# A minibinder for a cyclic nucleotide-binding domain-containing protein

The target was a cyclic nucleotide-binding domain-containing protein from Bacilli.

Target sequence: MRKIDIDNFHFKNFNVEELEKYMTTKQIPAKTTLLYEGDVADKIFLVEKGLLRLWNNDDGKDITFQFFFEGHFVSSFESLYTGEPSNFSIESLEDSNVKILDKRTFDKFINQYEEVREMFTQLMCHRFIDYTHFFLSRIKENPQDRYEELIAKQPEILKRVPQYYIATYLGITPVSLSRIRNKLNKVD

Starting binder: RRRDDDDDDSDDDRERRKELAKMFEKMYKQFENDVLFNDDLDDDEVIQELIKYHRKTMKLRKRL

The predicted pose of the binder on its target:
């Protein structure tokens, strides 16, 4: 039996209620930076309400790598684990409520509870595998194919995420995204 | 040669992307076999291998 289930992962966790007792709630206005690229991550966020993104500025280009909705745990996990500066920023895209867990408390939980440790390992595996799929999609697929995949697999992004950020996620301009949307939604 | 020149950039860019995709796929398959399908690793070992893998992908993506 495989240790890591790469085919089926669900973020709904058995011990989330116990962990939440050690978290503090914060209201975050839209367009608030929770972690700056270059800073060391020392917090994990749980999205109770709202929408966050993981992104960076690559030579003046805004690249969005992931979006996070209600129920998602969010951090720059490489930075959190290693203590090295983050390659990513975390930003709210709408008014959001997040629960915040500092790294010290998180480390105590993963050391004390095997289920939490297994959950974190699974979470990291899925997040880093998602990066591989993200990059392969950008390399192998044309923009229309990537947009169609987005419709099929993650329609909530299309409903909730502003078009600009969808464009930075797909690796195209907002104009190109509008052209693709018009082409595929044409009824005339 | 300019990236704005669709004909030339498209052909060279397509071949570059094919090579890059092969490199990513090879790295991922190795990671799958050595880490994801390896029942002998504990959680710390998996996470350390994940970070090594992630760093390789981040370096490689800069060729994109």
């Amino acid at each position: 039996m495989r240790k890591i289930d790469i085919d089926n992962f669900h973020f709904k966790n058995f011990n989330v209620e116990e962990l939440e007792k050690y978290m503090t709630t914060k209201q975050i206005p839209a367009k608030t930076t929770l972690l700056y690229e270059g800073d060391v991550a020392d917090k994990i966020f749980l999205v109770e309400k709202g929408l966050l993104r993981l992104w960076n500025n690559d030579d003046g280009k805004d690249i969005t790598f992931q979006f996070f909705f209600e129920g998602h745990f969010v951090s720059s996990f490489e930075s959190l684990y290693t203590g090295e500066p983050s390659n990513f920023s975390i930003e709210s895209l709408e008014d959001s409520n997040v629960k915040i867990l500092d790294k010290r408390t998180f480390d105590k939980f993963i050391n004390q509870y095997e289920e939490v440790r297994e959950m974190f390992t699974q979470l990291m595996c899925h997040r880093f595998i998602d990066y591989t799929h993200f990059f392969l999609s950008r390399i192998k697929e044309n923009p229309q194919d990537r947009y169609e995949e987005l419709i099929a697999k993650q329609p909530e992004i299309l409903k909730r995420v502003p078009q600009y950020y969808i464009a930075t996620y797909l690796g195209i301009t907002p104009v190109s995204l509008s052209r693709i949307r018009n082409k595929l939604n044409k009824v005339d | 040669r300019r990236r704005d020149d669709d004909d030339d950039d498209s052909d060279d860019d397509r071949e570059r992307r094919k090579e890059l995709a092969k490199m990513f796929e090879k790295m991922y398959k190795q990671f799958e076999n050595d880490v994801l399908f390896n029942d002998d690793l504990d959680d710390d070992e998996v996470i350390q291998e994940l970070i090594k893998y992630h760093r390789k992908t981040m370096k490689l993506r800069k060729r994109l």

Every structure and binding effect described here was predicted by computation, not measured.

## Along the binder's two helices

The first mutant put glutamine in place of Asp42 and tyrosine in place of Ile47, and was predicted to destabilize the complex greatly. Binder Ile47 had rested against target Tyr81, Phe120 and Met124, and the backbone of Asp42 had hydrogen-bonded to target Lys3. No reliable bound structure emerged. Tyrosine may have been too bulky, though either mutation could have been responsible.

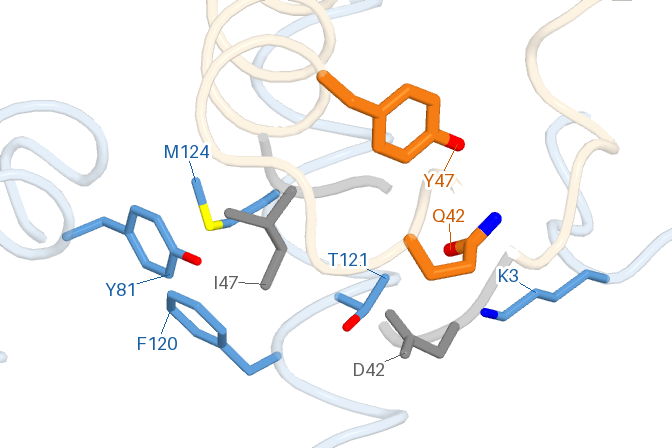
Tyrosine in place of Ile47 and glutamine in place of Asp42, overlaid on the earlier pose, with old side chains gray, new ones orange and target residues, including Lys3, Tyr81 and Phe120, blue. In every panel, a dashed line is a polar contact in that particular model; the text goes by what most predictions agree on, which may be fewer bonds.

Our model estimated that glutamate in place of Leu20 diminished binding. Both side chains touched target Ile139, but a charged carboxylate was probably a poorer partner for that hydrocarbon surface.

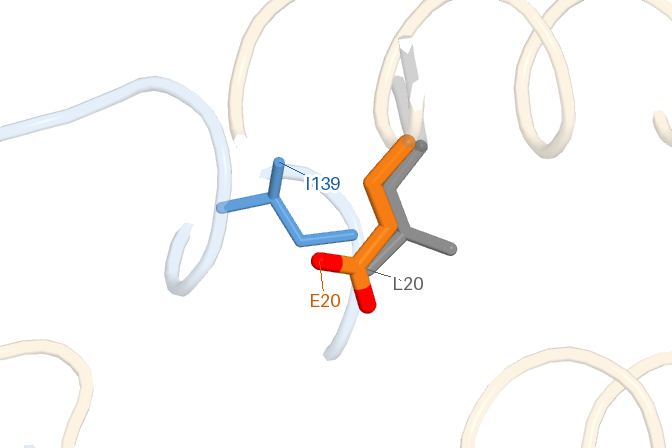
Glutamate in place of Leu20, beside target Ile139.

Alanine in place of Tyr53, with glutamine in place of Thr57, produced tighter predicted binding. Binder Tyr53 had hydrogen-bonded to target Thr132, while Thr57 only grazed the surface. The longer Gln57 took over that bond and lay against target Phe128, Tyr131 and Phe135, and binder Ala53 also met Phe128. The two mutations may have been complementary, and both entered the working design.

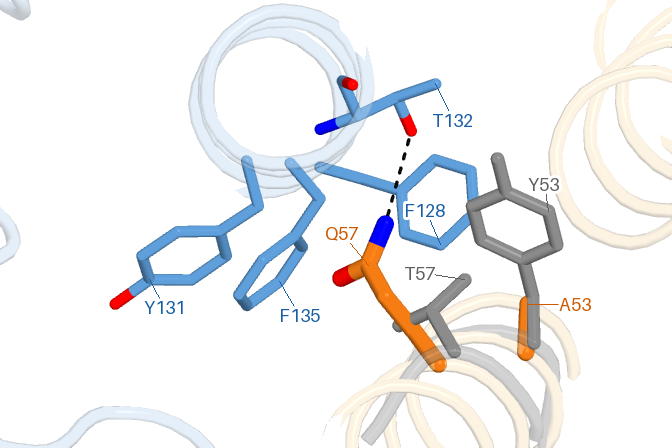
Glutamine in place of Thr57 and alanine in place of Tyr53, with target Phe128, Tyr131, Thr132 and Phe135.

Methionine in place of Arg17, with asparagine in place of Gln57, strongly destabilized the modelled complex. Binder Met17 still touched target Ile139. Asn57, one carbon shorter than glutamine, kept the bond to target Thr132 but lost the target's Tyr131 and Phe135. Reach may have mattered, although neither mutation was tested alone.

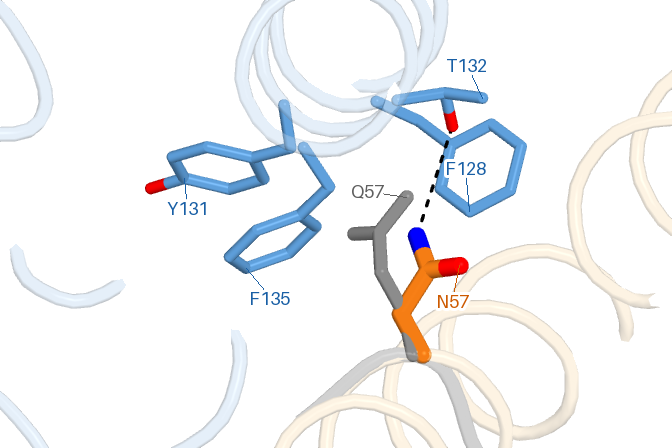
Asparagine in place of Gln57, with target Phe128, Tyr131, Thr132 and Phe135.

By the model's estimate, tyrosine in place of Arg61 and asparagine in place of Lys62 left binding about the same. Both old residues had formed salt bridges with target Asp58. Binder Asn62 found no lasting partner, while Tyr61 stayed on target Phe135 and hydrogen-bonded to target Arg138, perhaps offsetting the loss. Neither mutation was kept.

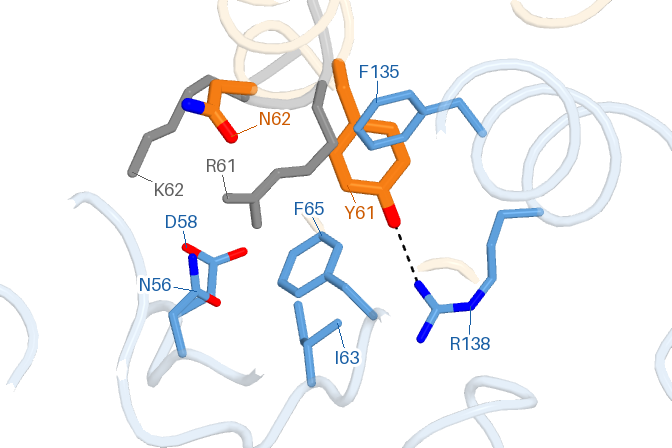
Tyrosine in place of Arg61 and asparagine in place of Lys62, near target Asp58, Phe135 and Arg138.

## The patch around target Tyr81 and Phe120

Aspartate in place of both Glu25 and Ile47 gave far weaker predicted binding, and the binder could not be placed with confidence. Its Glu25 had formed a salt bridge with target Lys140, and its Ile47 had covered target Tyr81 and Phe120. Shortening the first could have strained the bridge, while burying a charge at the second would likely have been costly.

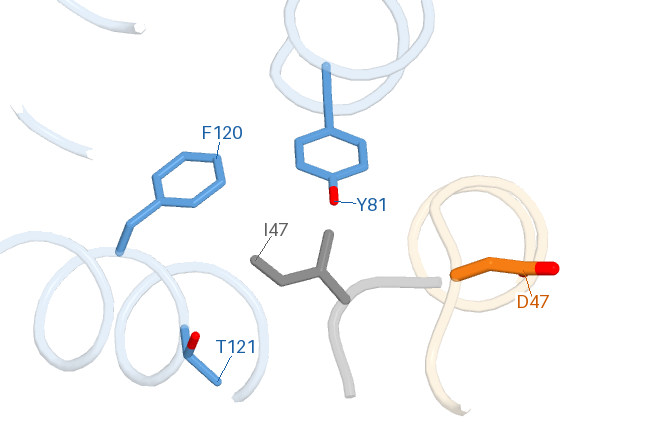
Aspartate in place of Ile47, overlaid on the earlier pose with target Tyr81, Phe120 and Thr121.

The computed outcome of methionine in place of Ile47 was a more stable complex. Methionine kept the contacts with target Tyr81 and Phe120 and also reached target Met124. A flexible, unbranched, nonpolar chain seemed to suit this spot, and Met47 joined the working design.

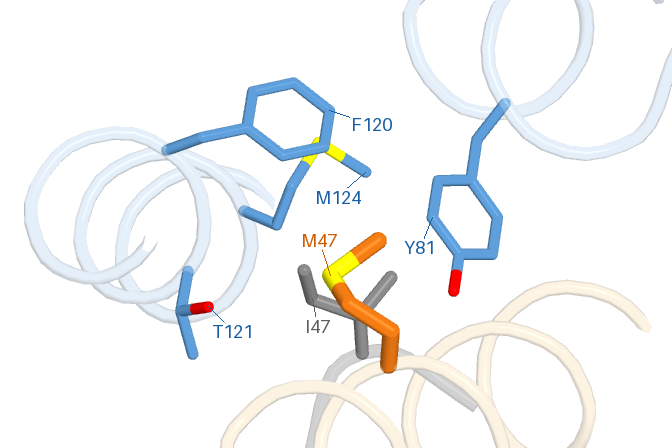
Methionine in place of Ile47, with target Tyr81, Phe120, Thr121 and Met124.

Phenylalanine in place of Asp43, threonine in place of Leu50 and asparagine in place of Arg55 together boosted estimated binding. Binder Asp43 had touched only target Arg117, whereas Phe43 also met target Tyr81, Ile110 and Phe120. Binder Thr50 kept target Met124 but gave up Cys125 and Phe128, and binder Asn55 lost a salt bridge to target Glu84. The ring plausibly extended the hydrophobic interface, but its contribution was not isolated. All three mutations were carried forward.

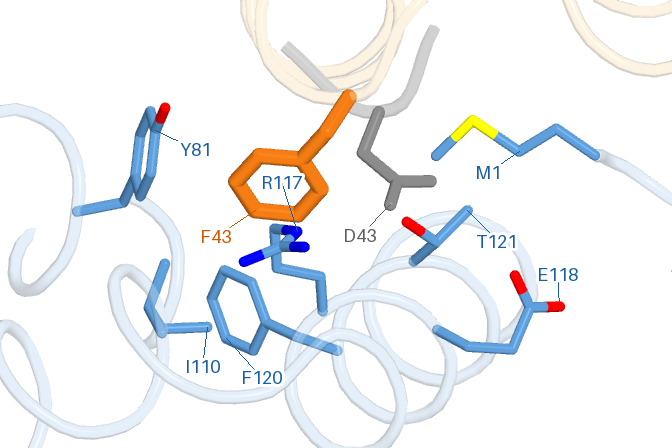
Phenylalanine in place of Asp43, among target Tyr81, Ile110, Arg117 and Phe120.

## The target's helical stretch from Arg117 to Lys140

What isoleucine in place of Phe31 produced was weaker predicted binding. The binder's ring had spanned target Cys125 and Phe128, and isoleucine reached only Phe128. The smaller, branched side chain probably covered this surface less well.

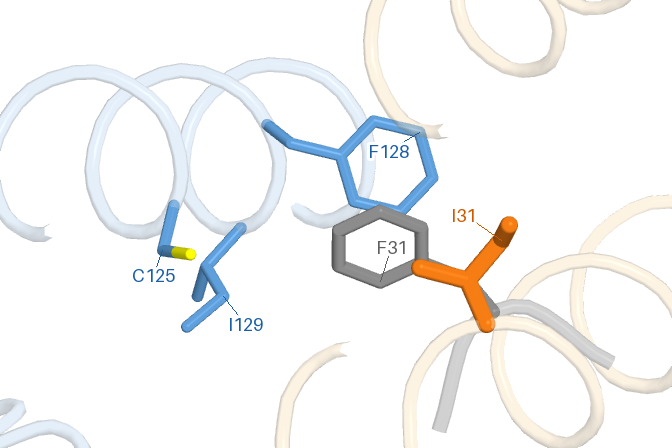
Isoleucine in place of Phe31, with target Cys125, Phe128 and Ile129.

Methionine in place of Ala21, arginine in place of Phe43 and threonine in place of Leu64 severely destabilized the predicted complex, leaving no trustworthy structure. Binder Ala21 had touched target Lys140, and binder Leu64 had touched target Phe135 and Ile139. Arginine at binder position 43 may have been repelled by target Arg117, but the other mutations could also have hurt.

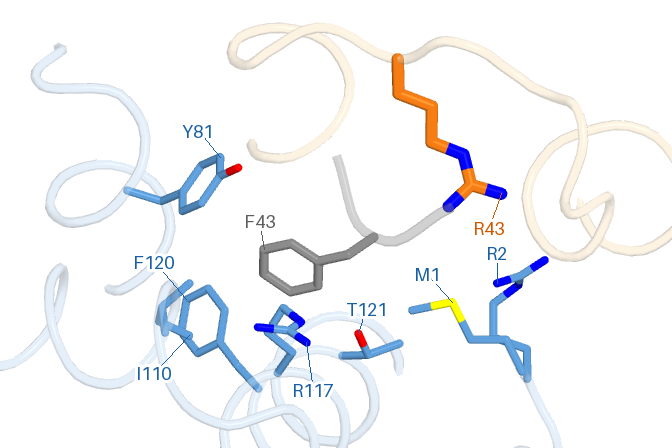
Arginine in place of Phe43, overlaid on the earlier pose with target Tyr81, Ile110, Arg117 and Phe120.

Our model estimated that threonine in place of Arg17 sharply diminished binding. The arginine had leaned on target Ile139 and hydrogen-bonded to its backbone, and without it the binder's placement became uncertain. Threonine was probably too short for those jobs, and it is also less suited to helices.

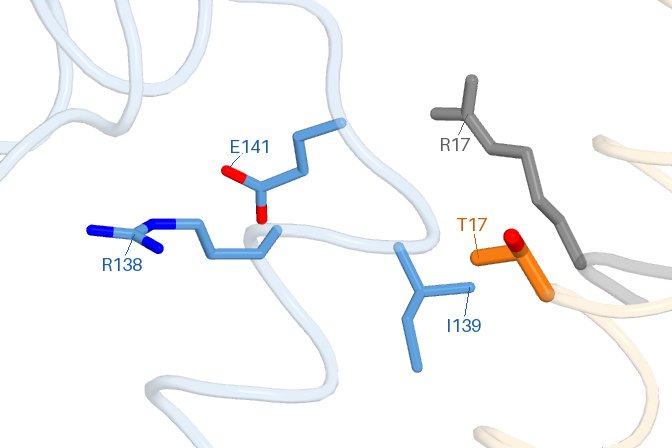
Threonine in place of Arg17, overlaid on the earlier pose with target Arg138, Ile139 and Glu141.

Phenylalanine in place of Leu20, with serine in place of Ala53, produced much weaker computed binding and no dependable pose. The old residues had contacted target Ile139 and Phe128, respectively. Crowding at the first site or added polarity at the second might explain the result.

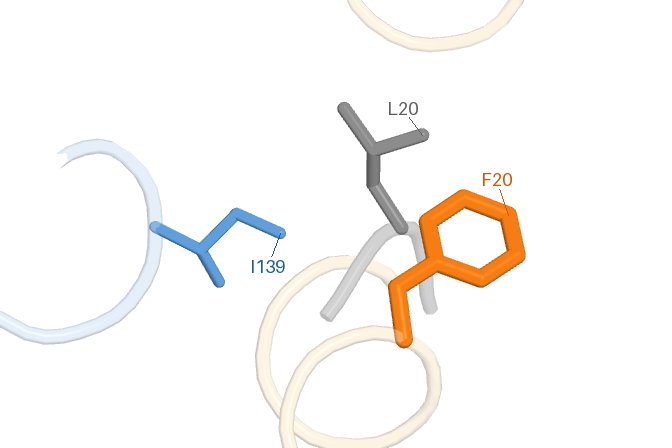
Phenylalanine in place of Leu20, overlaid on the earlier pose with target Ile139.

## Around the binder's connecting loop and C-terminal end

Aspartate in place of Leu41, with asparagine in place of Arg61, was predicted to destabilize the complex. Binder position 41 lost its backbone hydrogen bond to target Arg2, while binder Asn61 still touched target Phe135. A side chain can affect a backbone bond by reshaping a loop, which may have happened here.

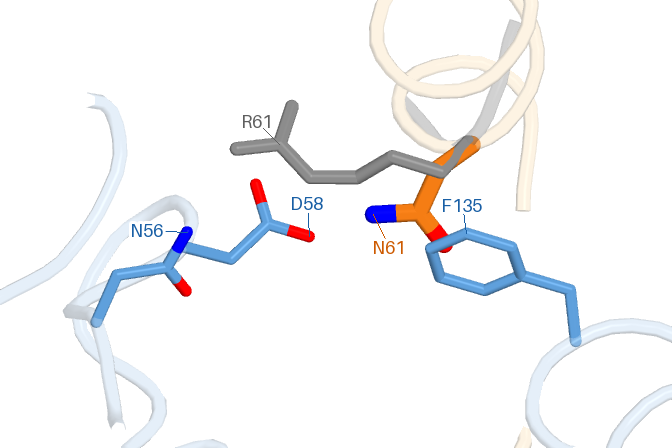
Asparagine in place of Arg61, with target Asn56, Asp58 and Phe135.

Glutamate in place of Leu41, with lysine in place of Arg61, greatly diminished estimated binding. With no convincing bound arrangement, the fate of the contacts with target Arg2 and Phe135 was unknown. Both mutants with an acid at binder position 41 fared poorly, but both also removed Arg61, so the cause remained open.

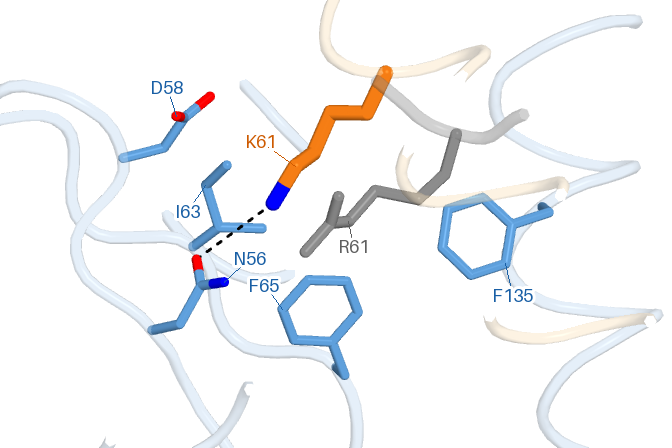
Lysine in place of Arg61, near target Asp58, Phe65 and Phe135.

What glutamate in place of Leu36 produced was far weaker predicted binding. Leucine had nestled against target Ile4 and Cys125, whereas glutamate made no stable contact. The binder shifted, gaining some contacts but losing Arg17's packing against target Ile139 and Leu41's bond to target Arg2. The leucine likely served as a hydrophobic anchor.

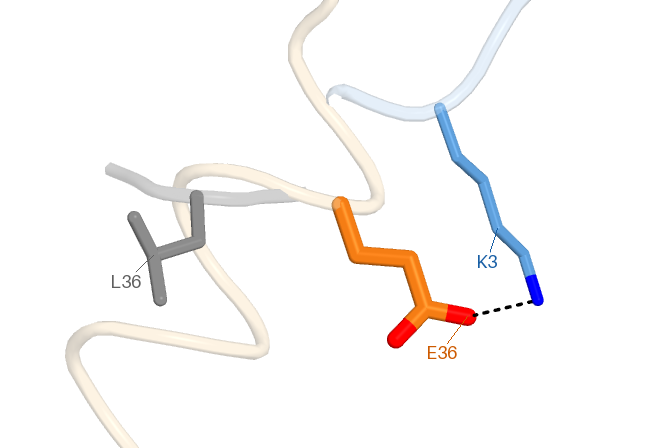
Glutamate in place of Leu36, with the old binder overlaid on the new pose and target Lys3 drawn.

## The whole interface

The best design carried Phe43, Met47, Thr50, Ala53, Asn55 and Gln57, and was predicted to bind far better than the starting binder.

Final binder: RRRDDDDDDSDDDRERRKELAKMFEKMYKQFENDVLFNDDLDFDEVMQETIKAHNKQMKLRKRL

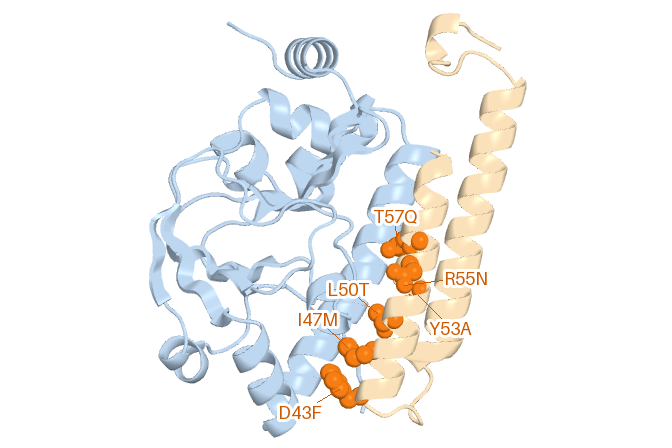
The final complex, with the target pale blue, the binder pale orange and side chains that differ from the start as orange spheres.

The predictions favored broad nonpolar coverage with a few well-placed hydrogen bonds. On the binder's second helix, that meant an aromatic ring at 43 and a flexible hydrophobic chain at 47, facing target Tyr81 and Phe120. It also meant a small alanine at 53 paired with a glutamine at 57, long enough to reach target Tyr131 and Phe135 while bonding to Thr132. Of these gains, only Met47 was isolated.

On the binder's first helix, the predictions favored arginine at 17 and leucine at 20 against target Ile139, phenylalanine at 31 across target Cys125 and Phe128, and leucine at 36 beside target Ile4. They argued against acids at binder positions 20 and 36 and smaller, branched residues at 17 and 31. Less certainly, because those mutations came in combinations, they also disfavored acids at 41 or 47, tyrosine at 47 and arginine at 43.